# Side-chain replacements in a minibinder against a Leuconostoc HxlR-family regulator

Target, an HxlR-family transcriptional regulator from Leuconostoc (possibly a single domain): MVTNTITIADNLCPATEFLKLFKGKWTVVILSEIQAGNNHYGKLMAHIPDINSRSLAIRLRELESLDIITRNVISEKPLQVAYDLTNKGSKLKVVFDNMKDWYNQFQL

Starting binder, 84 residues: SELERILRIARRGPEGIDEAMALILARFFAGLEKLHPVQEAEDQEDEGTDPEEKRRYARERRELEAILILDIMVMARLVAMANQ

Predicted starting complex, target first:
Amino acid sequence: MVTNTITIADNLCPATEFLKLFKGKWTVVILSEIQAGNNHYGKLMAHIPDINSRSLAIRLRELESLDIITRNVISEKPLQVAYDLTNKGSKLKVVFDNMKDWYNQFQL
Amino acid sequence: SELERILRIARRGPEGIDEAMALILARFFAGLEKLHPVQEAEDQEDEGTDPEEKRRYARERRELEAILILDIMVMARLVAMANQ
Repeated sequence: MVTNTITIADNLCPATEFLKLFKGKWTVVILSEIQAGNNHYGKLMAHIPDINSRSLAIRLRELESLDIITRNVISEKPLQVAYDLTNKGSKLKVVFDNMKDWYNQFQL
Repeated sequence: SELERILRIARRGPEGIDEAMALILARFFAGLEKLHPVQEAEDQEDEGTDPEEKRRYARERRELEAILILDIMVMARLVAMANQ
């Protein structure tokens, strides 16, 4: 087990990584739509209000680079791509939901 | 500071830790709401965007992210205190 001093020094690095996972505006809704089976680009565009194609492309690339989702090419002509949650992505969604539930529980 | 006040509340005991966590989560989510418009502005940047405007948004994003990182570090501290 790491000492409190080492834990404090180590917390900066994990905190920056934690923020990368939680800072995206559409992260939770993208994960929710993929879990619901709306896991193709066109369905994501249709089901996420106020997102444009550039923002969605940027967010999907970021989530893939963080190992939160996987990008699976279904066919190349025509190009068809599906996205799926990784184990890390599923756990991230649960953490996000629990944080929101925890906050809402104590607002009263 | 507000973070110092939150940590003082947490030192009151288990009920204090619960209150402190609610306060830091409220602060964190409010910070995300401030960050999101800056992220969206940066998402829309292209080669025609004024370079000084690009630098201004990047600076603002980094400042907001630094605050959010502190919030996360306080959350981690509260979790550690709860496990003692």

## The site

Binder helix 2 lay across a hydrophobic patch formed by target F96, M99, W102, Y103 and F106. Its far end and the following loop met a polar region around target K23, K25, R54, S55 and R59, while binder helix 3 covered target A15, T16, F18 and L19.

All structures and binding outcomes here came from computational prediction, not from measurement. Each variant was built on the baseline, the best design up to that point, and compared with it.

## The polar edge and the rim

The H36->Q variant was predicted to bind less well than the starting design. Binder H36 had packed against target K25 and hydrogen-bonded to the backbone of target K23. Glutamine kept the packing but lost the bond, perhaps because its flexible amide was harder to hold in position than a ring.

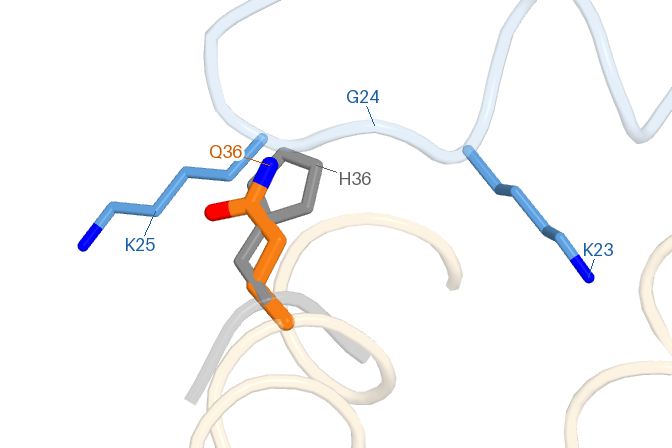
H36->Q near target K23, G24 and K25, with the old side chain gray, the new one orange and target residues blue. Here and below, any dashes link polar atoms that lie close in one sampled model; only those that persist from model to model count as bonds in the text.

Variant M75->S behaved as an improved binder in the model and became the baseline. The helix 3 methionine had only grazed target M99, and serine made no stable contact. Elsewhere, binder L32 moved from target K23 to F96, binder H36 shifted its backbone hydrogen bond to target F22 and packed against K23, and binder E40 lost its salt bridge to target K25. Removing bulk may have let helix 2 settle differently.

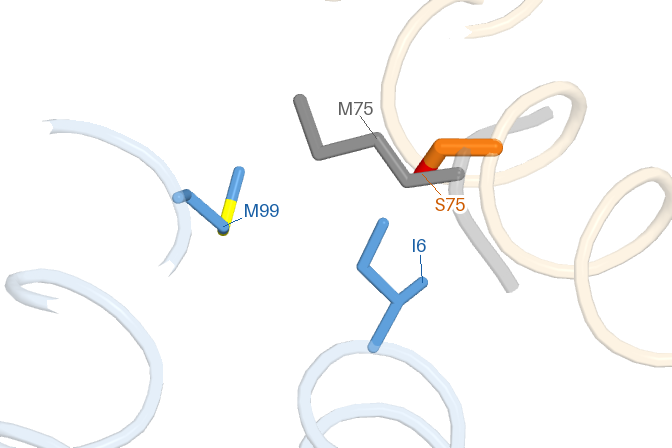
M75->S near target I6 and M99.

## The two faces of the interface and their support

The F28->E variant was compared with the new baseline, and its predicted binding was much worse. Binder F28 had rested on target M99, whereas the variant could not be docked with confidence. A carboxylate was probably costly to bury against this nonpolar surface.

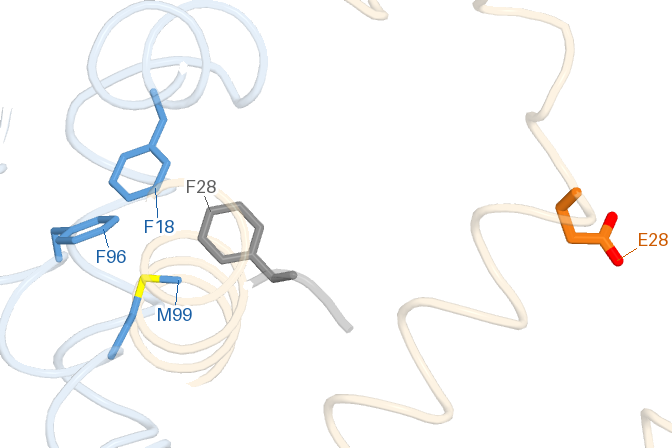
F28->E, overlaid on the baseline pose, near target F18, F96 and M99.

The computed effect of A10->G on binding was strongly negative. Neither residue at this helix 1 position made steady contact with the target, yet binder L32 lost target F96 and binder E45 lost its backbone hydrogen bond to target R54. Glycine favors helices less than alanine does, so it may have loosened the supporting fold.

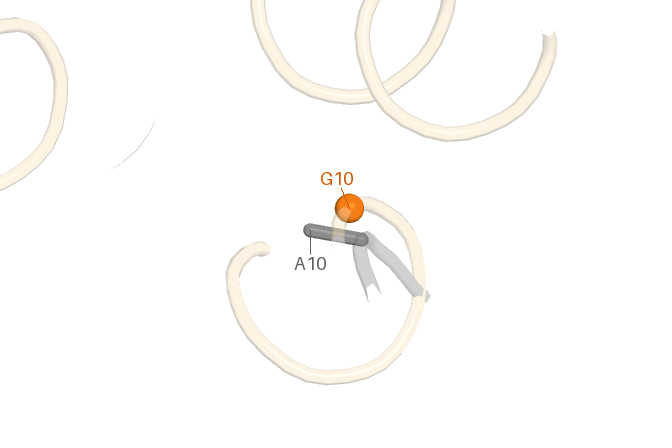
A10->G, with no target residue close enough to be shown.

Modelling E40->K + D43->S + I69->F gave a highly detrimental result, with no reliable pose. Binder E40 had hydrogen-bonded to target W26 and S55, D43 had formed a salt bridge with target R59 and contacted R54 and I58, and I69 had packed against target L19. Removing two acids beside basic residues and enlarging a packing side chain could each have contributed.

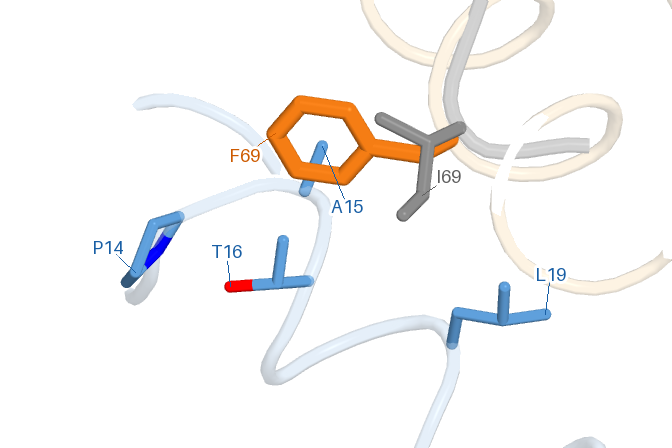
I69->F, overlaid on the baseline pose, near target P14, A15, T16 and L19.

Variant F29->R + S75->M + A76->G behaved as a severely compromised binder in the prediction, and its placement was uncertain. Binder F29 had packed among target F96, M99, K100 and Y103, while S75 and A76 had no stable contacts. A charge in the hydrophobic patch was a plausible cause, but could not be separated from the restored methionine or the helical glycine.

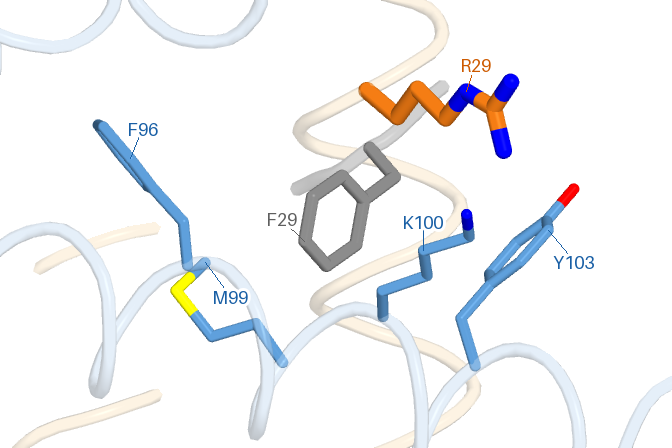
F29->R near target F96, M99, K100 and Y103.

## The hydrophobic face of helix 2

Predicted binding of the M21->L variant was judged worse than the baseline's. Both side chains packed against target W102, although binder H36 lost a contact with target G24. The local contacts did not explain the decline.

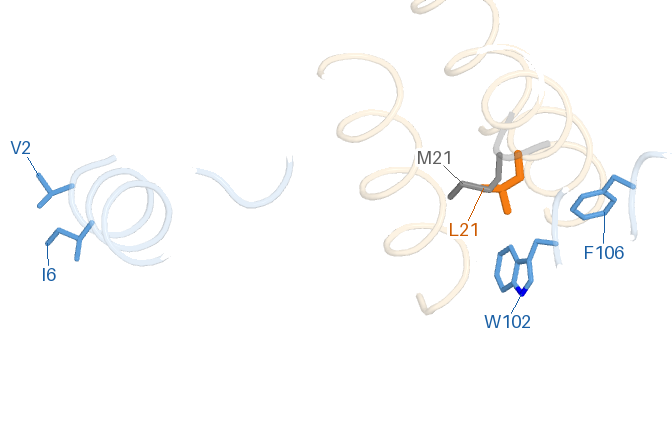
M21->L near target V2, I6, W102 and F106.

The effect of L32->F on modelled binding was sharply negative. Binder L32 had packed against target F96, and no dependable pose emerged with phenylalanine. The position remained hydrophobic, so the larger, rigid ring probably did not fit.

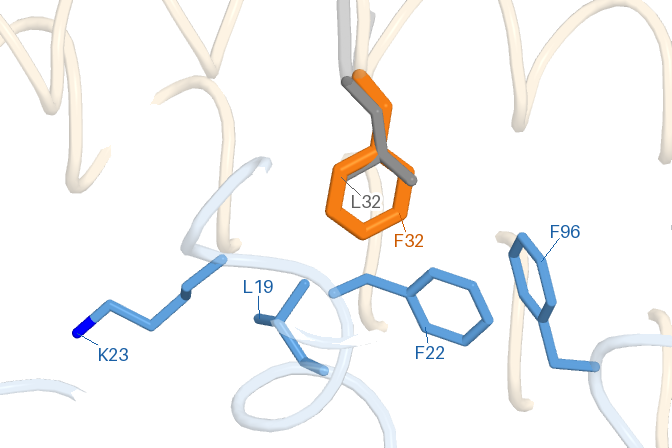
L32->F near target L19, F22, K23 and F96.

The L25->P replacement was computed to be very detrimental. Binder L25 had spanned target M99, W102 and Y103, but proline reached only Y103. Binder L32 also moved from target F96 to F22, and binder E40 lost its hydrogen bond to target W26. Proline is shorter and lacks a backbone NH, so it likely both reduced packing and distorted the helix.

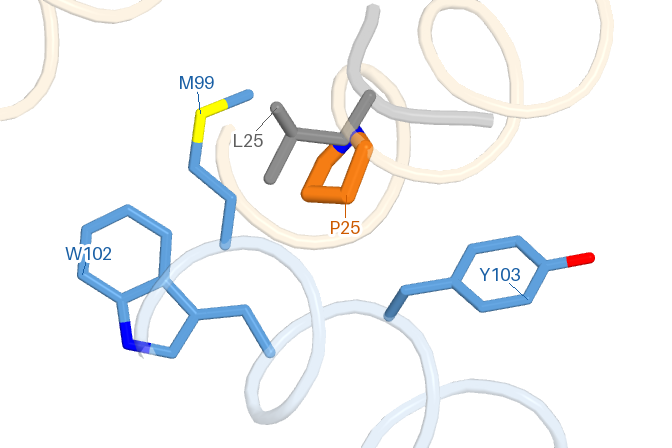
L25->P near target M99, W102 and Y103.

Variant F29->E was predicted to be a far poorer binder. The ring that had contacted target F96, M99, K100 and Y103 was gone, and no confident pose remained. Any attraction to target K100 apparently could not make up for losing a large nonpolar side chain.

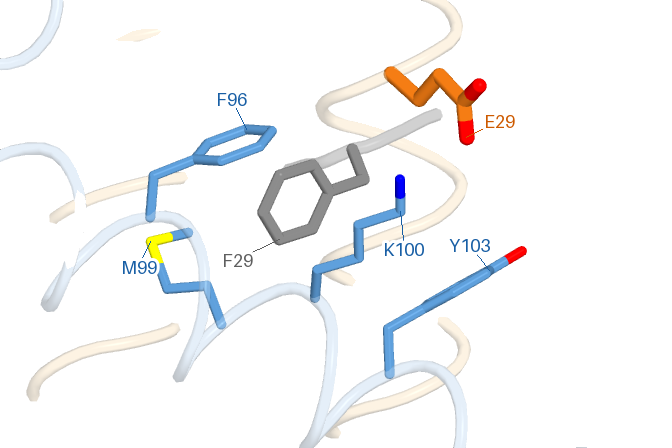
F29->E near target F96, M99, K100 and Y103.

For F28->M + Q39->N + L68->A, computed binding was much worse, and the complex was poorly defined. Binder F28, Q39 and L68 had packed against target M99, K23 and L19, respectively. Each replacement was smaller, which may have thinned the packing across the site, though their separate effects were unknown.

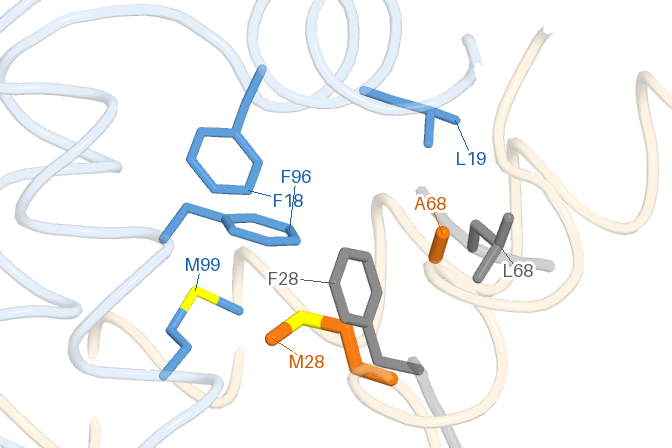
F28->M and L68->A, overlaid on the baseline pose, near target F18, L19, F96 and M99.

The predicted effect of F29->Y + E65->R + A82->V was strongly negative, leaving no trustworthy pose. Tyrosine added a hydroxyl to the binder ring beside target F96 and Y103. Arginine reversed the charge of binder E65, which had paired with target K23 and packed against L19, while binder A82 had no steady contact. Repulsion from the lysine was one possible cause.

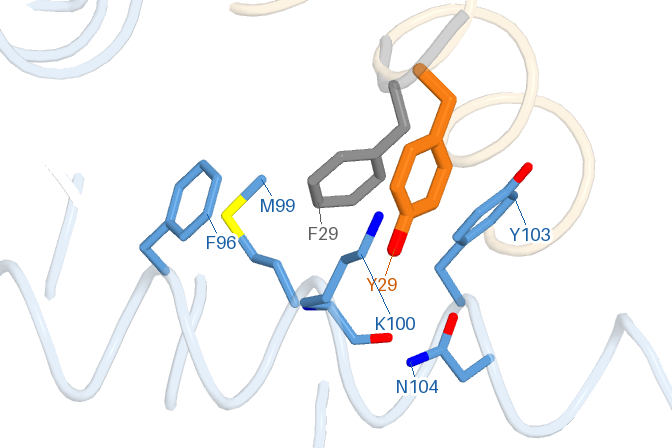
F29->Y, overlaid on the baseline pose, near target F96, M99, K100, Y103 and N104.

## The surroundings of target K23 and the flanking contacts

Modelling found L35->A + E45->V + I72->L highly detrimental and could not place the binder reliably. Binder L35 had packed against target K23, the backbone of loop residue E45 had bonded to target R54, and I72 had covered target A15, F18 and L19. Lost bulk, an altered loop or changed branching might each have mattered.

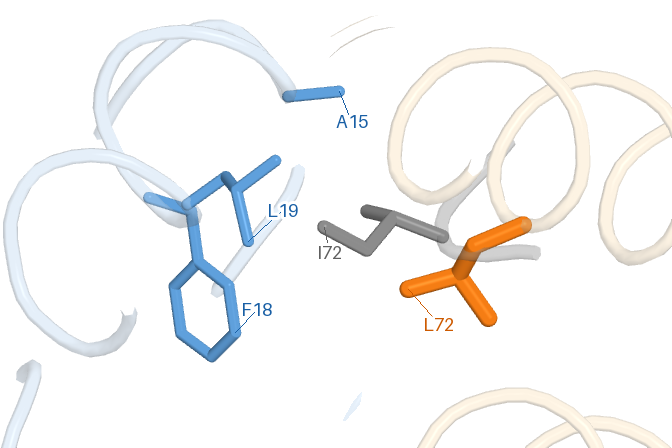
I72->L, overlaid on the baseline pose, near target A15, F18 and L19.

Variant H36->E behaved as a badly compromised binder in the model, without a settled pose. Binder H36 had bonded to the backbone of target F22 and packed along K23, G24 and K25. Given the earlier glutamine result, histidine's shape and hydrogen bonding seemed more useful here than a charge complementary to the lysines.

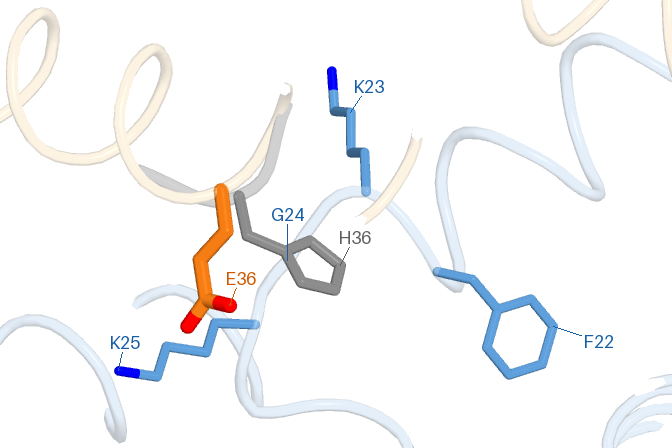
H36->E, overlaid on the baseline pose, near target F22, K23, G24 and K25.

The Q39->G variant was predicted to bind far worse than the baseline, and its position on the target was unresolved. Binder Q39 had packed against target K23. Glycine removed that side chain and may also have destabilized helix 2.

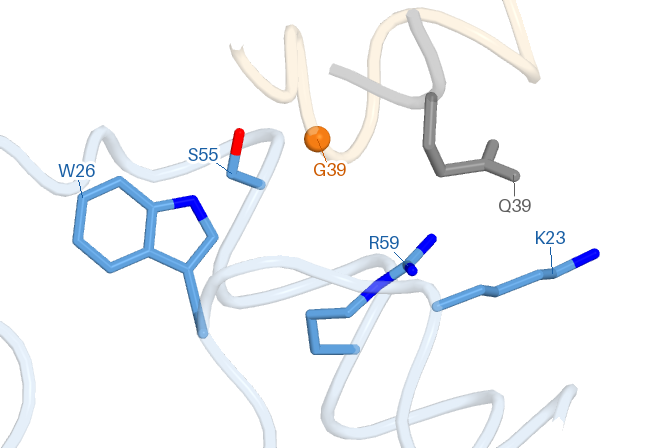
Q39->G, overlaid on the baseline pose, near target K23, W26, S55 and R59.

The effect of E65->V on computed binding was markedly negative, with no confident docking. Valine could offer nonpolar surface to target L19 but could not reproduce the salt bridge from binder E65 to target K23. This single replacement suggested that the acid's charge and reach mattered.

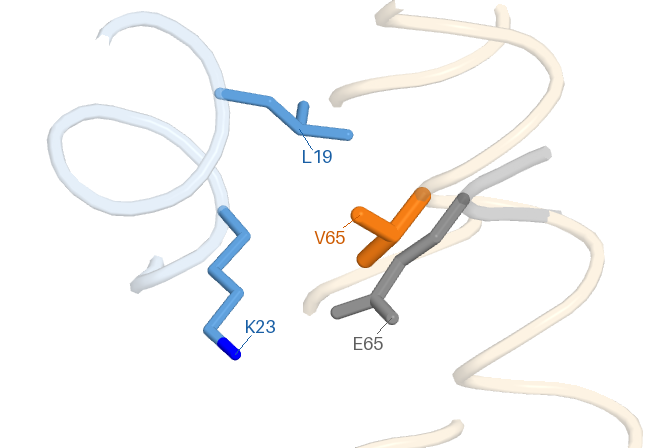
E65->V, overlaid on the baseline pose, near target L19 and K23.

The F28->Y replacement was predicted to be severely detrimental, and no reliable complex formed in the model. Only a hydroxyl was added to the binder ring that had packed against target M99. Together with the glutamate result, this suggested a snug site that disfavored polar groups.

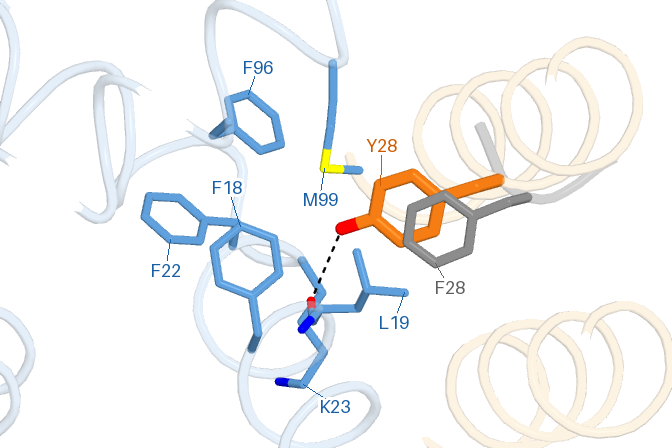
F28->Y near target F18, L19, F22, K23, F96 and M99.

Variant E40->A was modelled as a much weaker binder with an uncertain pose. Alanine could not make the hydrogen bonds from binder E40 to target W26 and S55, which had probably anchored this end of helix 2.

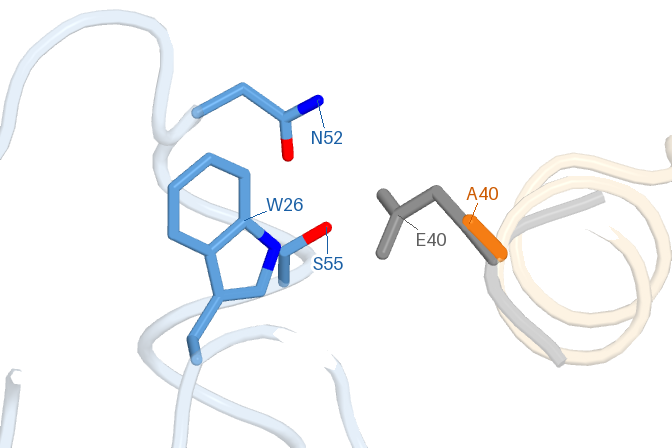
E40->A, overlaid on the baseline pose, near target W26, N52 and S55.

Predicted binding of R8->A + D18->R + A66->P was judged far better, and this variant became the baseline. Binder D18 had scarcely reached target W102, whereas arginine packed against it, as suits a long cationic side chain beside an indole ring. Binder positions 8 and 66 made no steady target contact before or after. Binder Q39 gained a hydrogen bond to target K23, and binder H36 lost its contact with target G24. The gain could not be assigned to any one replacement.

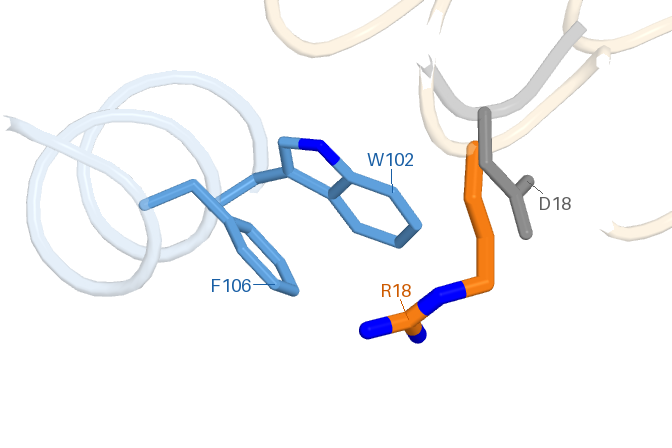
D18->R near target W102 and F106.

## The complete interface

The best design carried R8->A + D18->R + A66->P + M75->S. It had a confidently modelled interface and was predicted to bind far better than the starting design.

Final binder: SELERILAIARRGPEGIREAMALILARFFAGLEKLHPVQEAEDQEDEGTDPEEKRRYARERRELEPILILDIMVSARLVAMANQ

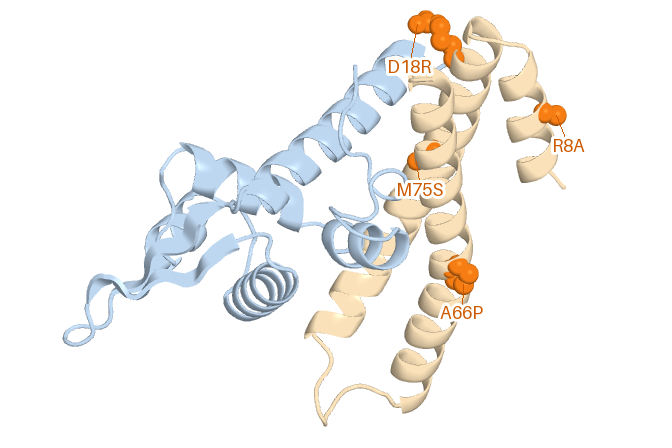
The final complex, with the target pale blue, the binder pale orange and side chains differing from the start as orange spheres.

## What the target wants from a binder

On the hydrophobic patch around target F96, M99, W102 and Y103, the predictions favored closely fitted nonpolar binder residues: M21, L25, F28, F29 and L32. Binder L68, I69 and I72 supplied similar packing around target L19, although none was tested alone. At the rim, serine was preferred to methionine at binder position 75, and arginine at position 18 was part of a favored combination.

In the polar region, the predictions favored binder H36 for the target backbone at F22, Q39 and E65 for target K23, and E40 for target W26 and S55. Binder D43 paired with target R59 but was never varied alone.

The models disfavored acids at binder positions 28 and 29, extra bulk at 28 and 32, and removal of the polar anchors. They also disfavored proline at 25 and glycine at 10 and 39, probably in part because the contacts depended on well-formed helices.